Designing a nanobody against a MarR family regulator

The target is a MarR family winged helix-turn-helix transcriptional regulator from Pseudomonadota: MAEHIADPEADRTLTLAGDLRVALGAVIRRLRDQANPGDLTWSQKSVLSRIEREGPATISALARAEGVRPQSMGATVSGLETAGWLHGAPDPNDGRQTVLSLTPACVDMIRA

The starting nanobody is: EVQLVESGGGLVQAGGSLRLSCVASGIDVERDHLAWYRQPPGNERDWVATIYIKYIRYADSVKGRFTVSRDNAKNTLYLQMNSLEPEDTATYYCWDGRKEIWGQGTLVTVSS

The site spans the target's Glu52 to Pro56 and the strands, loops and helix from His87 to Arg111. Numbering is sequential along each chain, not an antibody scheme. All structures and binding changes here are computed, not measured. Each mutant is compared with the parent sequence, the best design so far, which initially has no reliably modelled placement on the target.

1. Problem: Would you keep or drop p.Glu30Asp in CDR1 with p.Gly97Ile in CDR3? Solution: Either way; predicted binding hardly shifts. The mutant does find a definite position, with Asp30 forming a salt bridge to target Arg111 and Ile97 grazing target His87 and Ala89. These contacts bring no clear advantage, so the parent sequence stays.

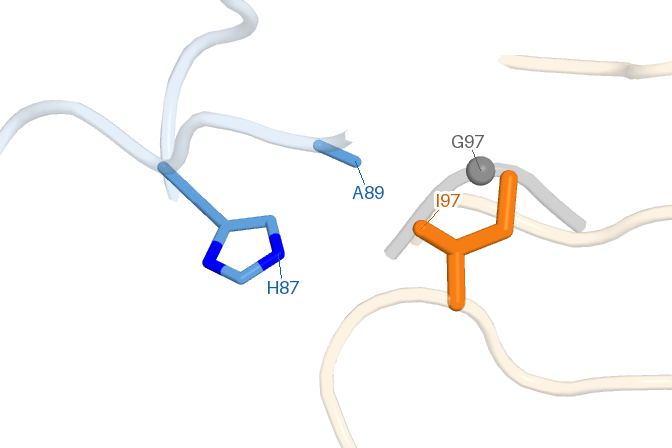
The p.Gly97Ile site near His87 and Ala89, with the old side chain gray, the new one orange and target residues blue. Each close-up shows one of several predicted models, with close polar atoms joined by dashes; the discussion ignores those that don't recur across predictions.

2. Problem: Does p.Glu100Phe in CDR3 enhance affinity? Solution: No, predicted affinity is diminished. An aromatic ring replaces an acid, but neither version docks convincingly, so contacts cannot explain the loss.

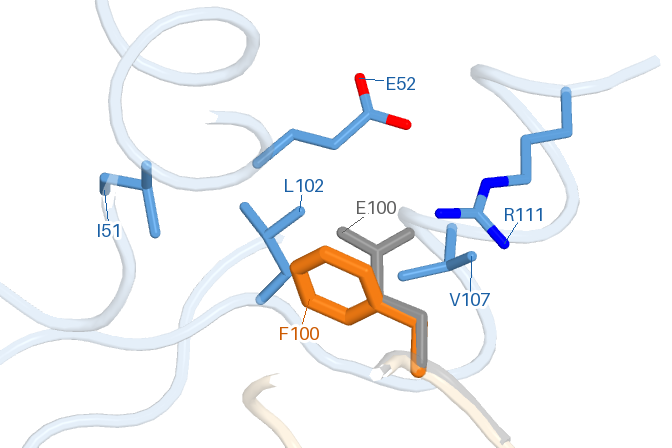
Overlay of p.Glu100Phe near target Glu52, Leu102, Val107 and Arg111.

3. Problem: True or false: p.His33Gly in CDR1 costs some binding. Solution: True, binding is lost in the model. Glycine removes the side chain and may loosen the loop, though the placement remains uncertain.

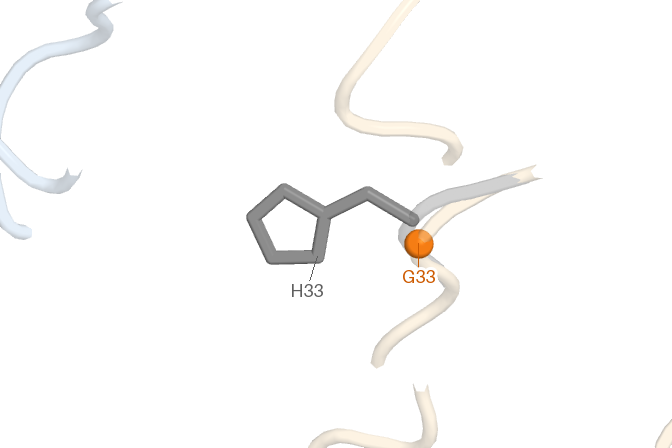
Overlay of p.His33Gly, with no target residue close enough to draw.

4. Problem: Determine whether binding rises after p.Tyr52Asp in CDR2. Solution: No, predicted binding falls. A short acid replaces a broad ring, and no dependable interface emerges to show why this matters.

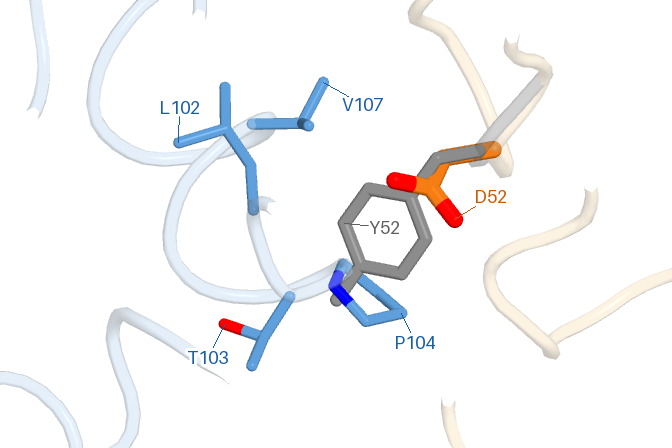
Overlay of p.Tyr52Asp near target Leu102, Thr103, Pro104 and Val107.

5. Problem: Does p.Tyr52Ile make the binder less sticky toward the target? Solution: Yes, it is predicted to be less sticky. The docking stays unresolved, but isoleucine is uncharged, so added charge cannot account for both losses here.

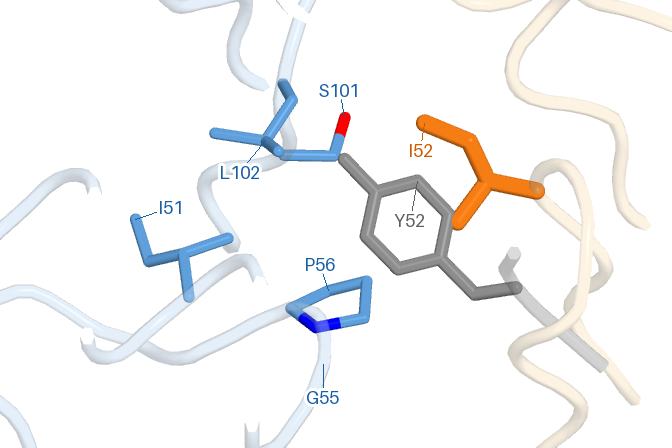
The p.Tyr52Ile site near target Gly55, Pro56, Ser101 and Leu102.

6. Problem: Would you keep or drop p.Tyr52Glu? Solution: Drop it; modelled binding suffers. Glutamate reaches farther than aspartate, yet it too leaves the binder without a settled position.

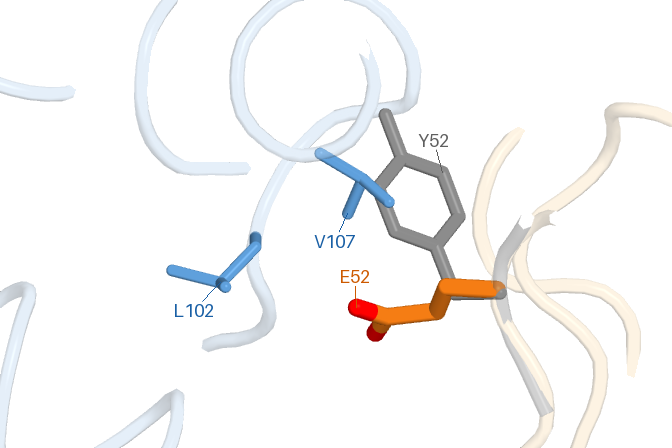
Overlay of p.Tyr52Glu near target Leu102 and Val107.

7. Problem: Does p.Gly97Arg with p.Glu100Asp enhance affinity? Solution: No, computed affinity is diminished. CDR3 gains a bulky cation and a shorter acid. With simultaneous substitutions and no trustworthy contacts, neither can be blamed alone.

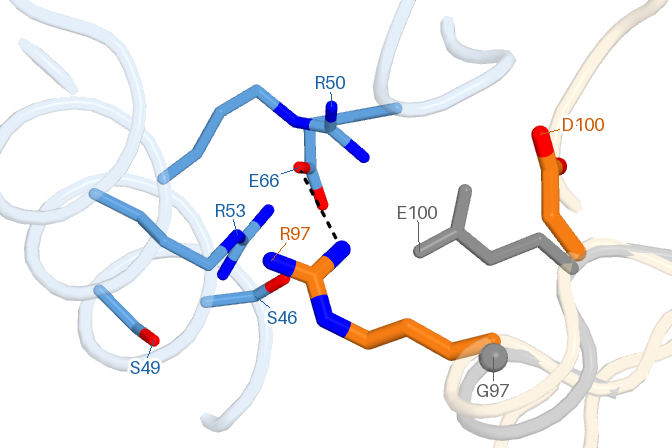
Overlay of p.Gly97Arg and p.Glu100Asp near target Ser49, Arg50, Arg53 and Glu66.

8. Problem: True or false: p.Arg31Glu in CDR1 costs some binding. Solution: True, predicted binding is lost. The charge reversal could disfavor an acidic part of the target, but the geometry is too uncertain to confirm this.

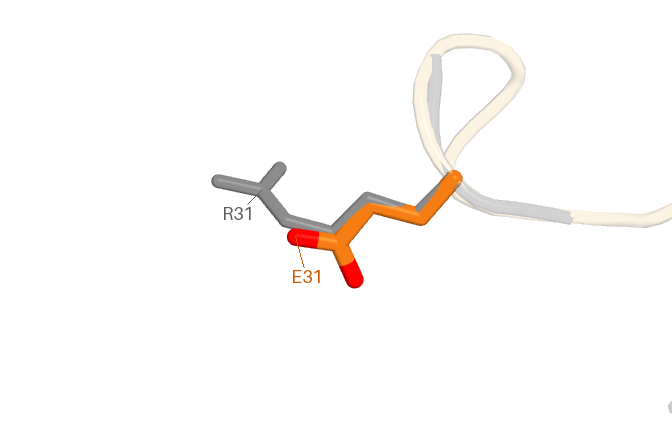
Overlay of p.Arg31Glu, with no target residue within drawing range.

9. Problem: Determine whether binding rises after p.Tyr55Trp in CDR2. Solution: No, it falls in the model. The ring system grows and the hydroxyl disappears, with no credible binding arrangement to reveal which matters.

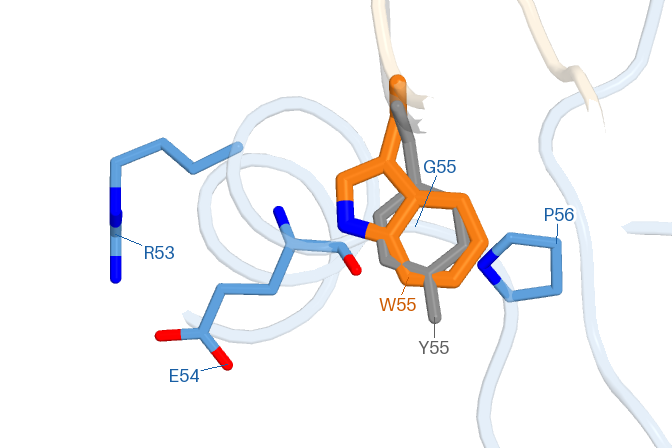
The p.Tyr55Trp site near target Arg53, Glu54, Gly55 and Pro56.

10. Problem: Does p.Tyr55Arg make the binder less sticky? Solution: Yes, less sticky by prediction. A flexible cation replaces the ring, and the binder's orientation remains in doubt.

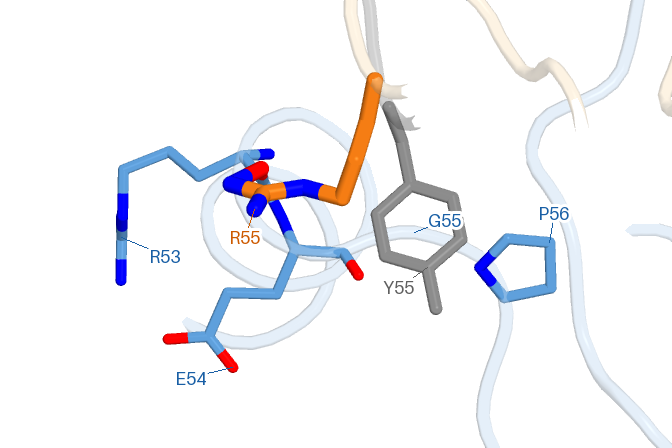
The p.Tyr55Arg site near target Arg53, Glu54, Gly55 and Pro56.

11. Problem: Would you keep or drop p.Trp95Gln in CDR3? Solution: Drop it; predicted binding suffers. Giving up a large nonpolar surface may be the cause, although neither complex is defined well enough to tell.

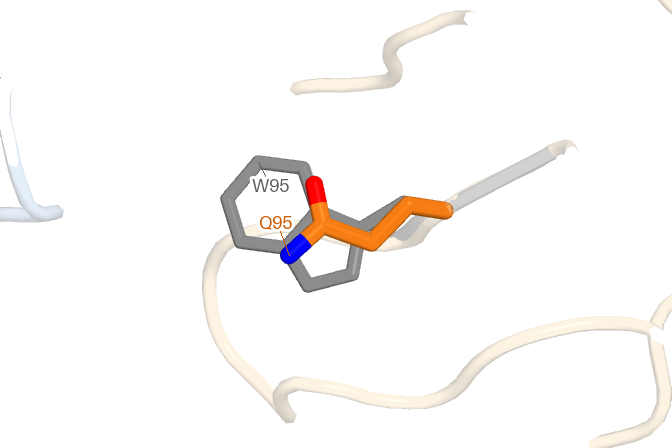
Overlay of p.Trp95Gln, with no target residue near enough to show.

12. Problem: Does p.His33Met enhance affinity? Solution: No, modelled affinity is diminished, and the docking is still ambiguous. Methionine and glycine both lack histidine's polar ring, which may be what this position needs.

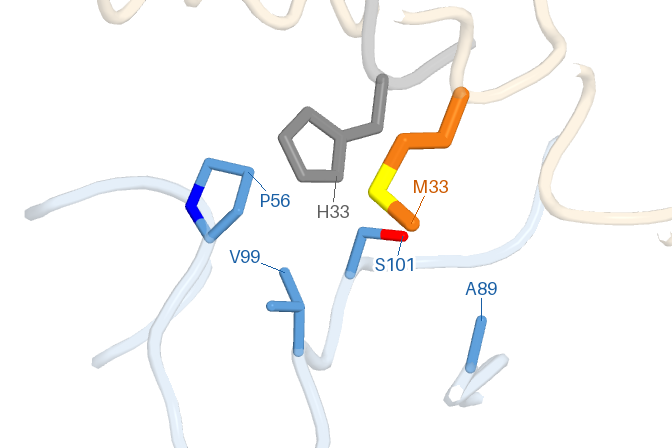
The p.His33Met site near target Pro56, Ala89, Val99 and Ser101.

13. Problem: True or false: p.Arg31Lys costs some binding. Solution: False; it gains predicted binding. The previously unplaced binder now settles, with Lys31 lying against target Pro104 and Val107 and forming a salt bridge with target Asp108. That acid is consistent with glutamate's poor showing here. Arginine is also positive, so lysine's slimmer tip presumably fits better. This mutant becomes the parent sequence.

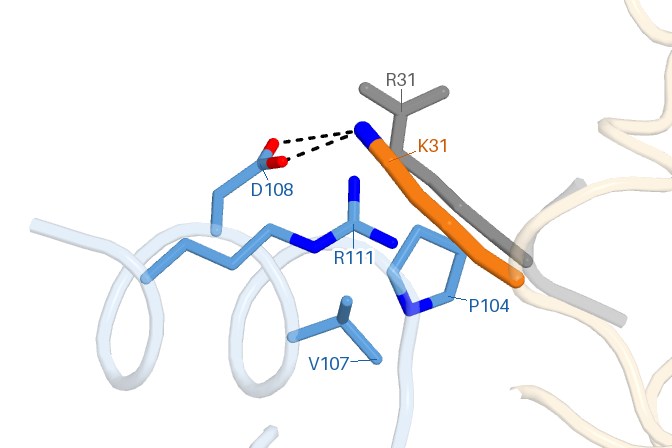
The p.Arg31Lys site near target Pro104, Val107, Asp108 and Arg111.

14. Problem: Determine whether binding rises after p.Arg98Tyr in CDR3. Solution: Yes, predicted binding rises greatly. Arg98 makes a backbone hydrogen bond to target His87 and rests against His87 and Pro104. Tyr98 preserves all this and also touches target Thr103. A flat, rigid ring probably covers this uncharged patch better than a flexible cation. The substitution is carried forward.

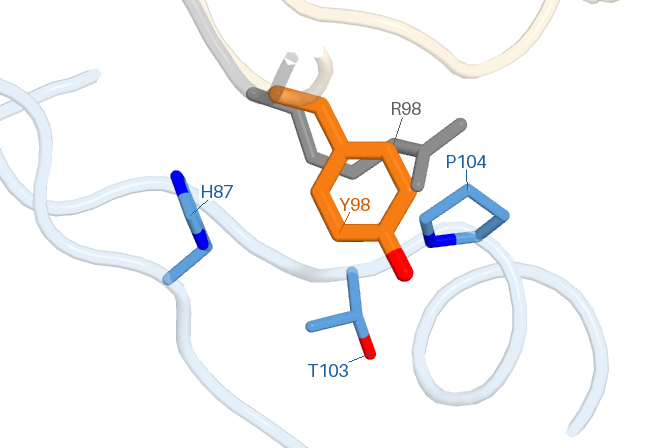
The p.Arg98Tyr site near target His87, Thr103 and Pro104.

15. Problem: Does p.Tyr52Gln with p.Lys54Arg, both in CDR2, make the binder less sticky? Solution: No, it is predicted to become stickier. Gln52 retains tyrosine's contact with target Leu102 and the hydrogen bond to its backbone, while giving up target Gly55, Pro56 and Ser101. Lys54 only brushes target Glu52, whereas Arg54 forms a salt bridge with it. Elsewhere, binder His33 gains a hydrogen bond to target Ser101, and binder Tyr37 meets target Asn93. The new bonds may outweigh the lost packing, but neither substitution earns credit alone. Both enter the parent sequence.

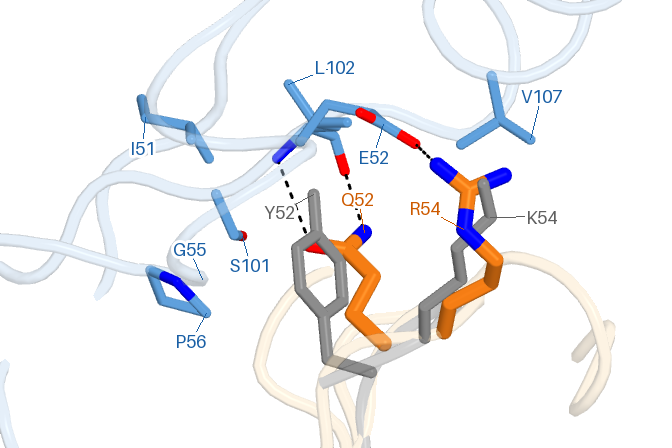
The p.Tyr52Gln and p.Lys54Arg sites near target Glu52, Pro56, Ser101 and Leu102.

16. Problem: Would you keep or drop p.Tyr55Arg in this new parent sequence? Solution: Drop it; computed binding suffers. Tyr55 lies across target Glu54, Gly55 and Pro56. Arg55 keeps the Gly55 contact and hydrogen-bonds to the backbone of target Arg53, while binder Gln52 picks up Pro56. However, binder Arg54 loses its salt bridge to target Glu52. Since tryptophan also fares worse, tyrosine's particular shape seems to suit this turn.

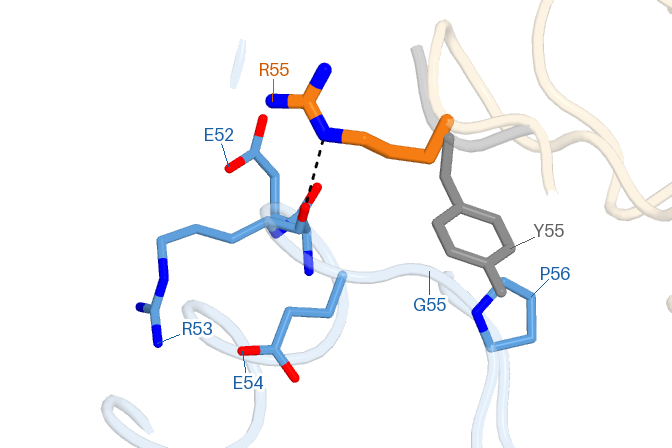
The p.Tyr55Arg site near target Glu52, Arg53, Glu54, Gly55 and Pro56.

17. Problem: Does p.Gly97Ser enhance affinity? Solution: No, predicted affinity is diminished. The backbone hydrogen bond to target His87 survives, but binder Tyr37 loses touch with target Asn93. A small shift of the binder may be responsible. Simple crowding is a doubtful explanation, since the earlier mutant carrying the larger isoleucine holds level.

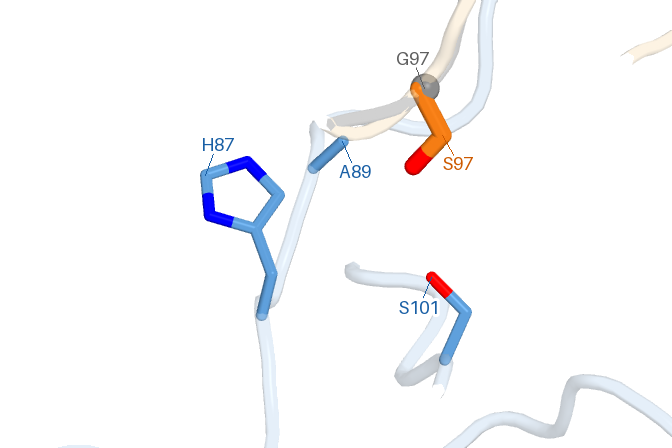
The p.Gly97Ser site near target His87, Ala89 and Ser101.

18. Problem: True or false: p.Ile53Leu in CDR2 costs some binding. Solution: False; predicted binding is about the same. Both isomers nestle against target Val107, which apparently accepts either branching pattern. The parent sequence keeps isoleucine.

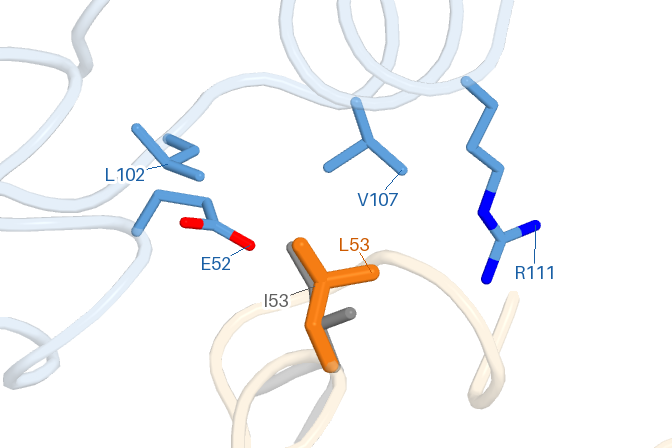
The p.Ile53Leu site near target Glu52, Leu102, Val107 and Arg111.

The best design carries p.Arg31Lys, p.Tyr52Gln, p.Lys54Arg and p.Arg98Tyr, and is predicted to bind far better than the start, through a confidently modelled interface: EVQLVESGGGLVQAGGSLRLSCVASGIDVEKDHLAWYRQPPGNERDWVATIQIRYIRYADSVKGRFTVSRDNAKNTLYLQMNSLEPEDTATYYCWDGYKEIWGQGTLVTVSS

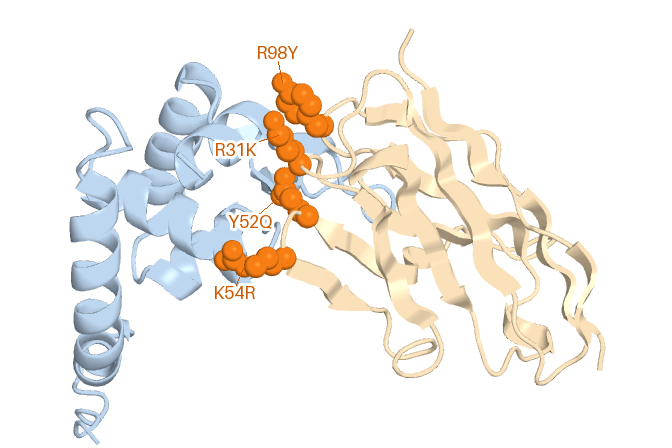
The final complex, with the target pale blue, the binder pale orange and side chains that differ from the start as orange spheres.

For this target, the predictions favor complementary charges around close packing. Binder Lys31 pairs with target Asp108, binder Glu30 with target Arg111, and binder Arg54 with target Glu52. Tyrosine at binder position 98, the clearest single gain, covers target His87, Thr103 and Pro104. Binder Tyr55 suits the turn around target Pro56, and isoleucine or leucine at binder position 53 suits target Val107.

Hydrogen bonds link binder His33 to target Ser101, binder Gln52 to the target's Leu102 backbone, and binder Gly97 and Glu100 to target His87, though Gln52 is supported only alongside Arg54. Binder Trp95 and framework residues Tyr37, Arg45 and Trp102 gather around target Pro92.

The predictions disfavor arginine at binder position 55 and serine at 97. They also count against glutamate at 31, acids or isoleucine at 52, tryptophan at 55, and the tested replacements of His33, Trp95 and Glu100, though these warnings come from complexes whose geometry is uncertain.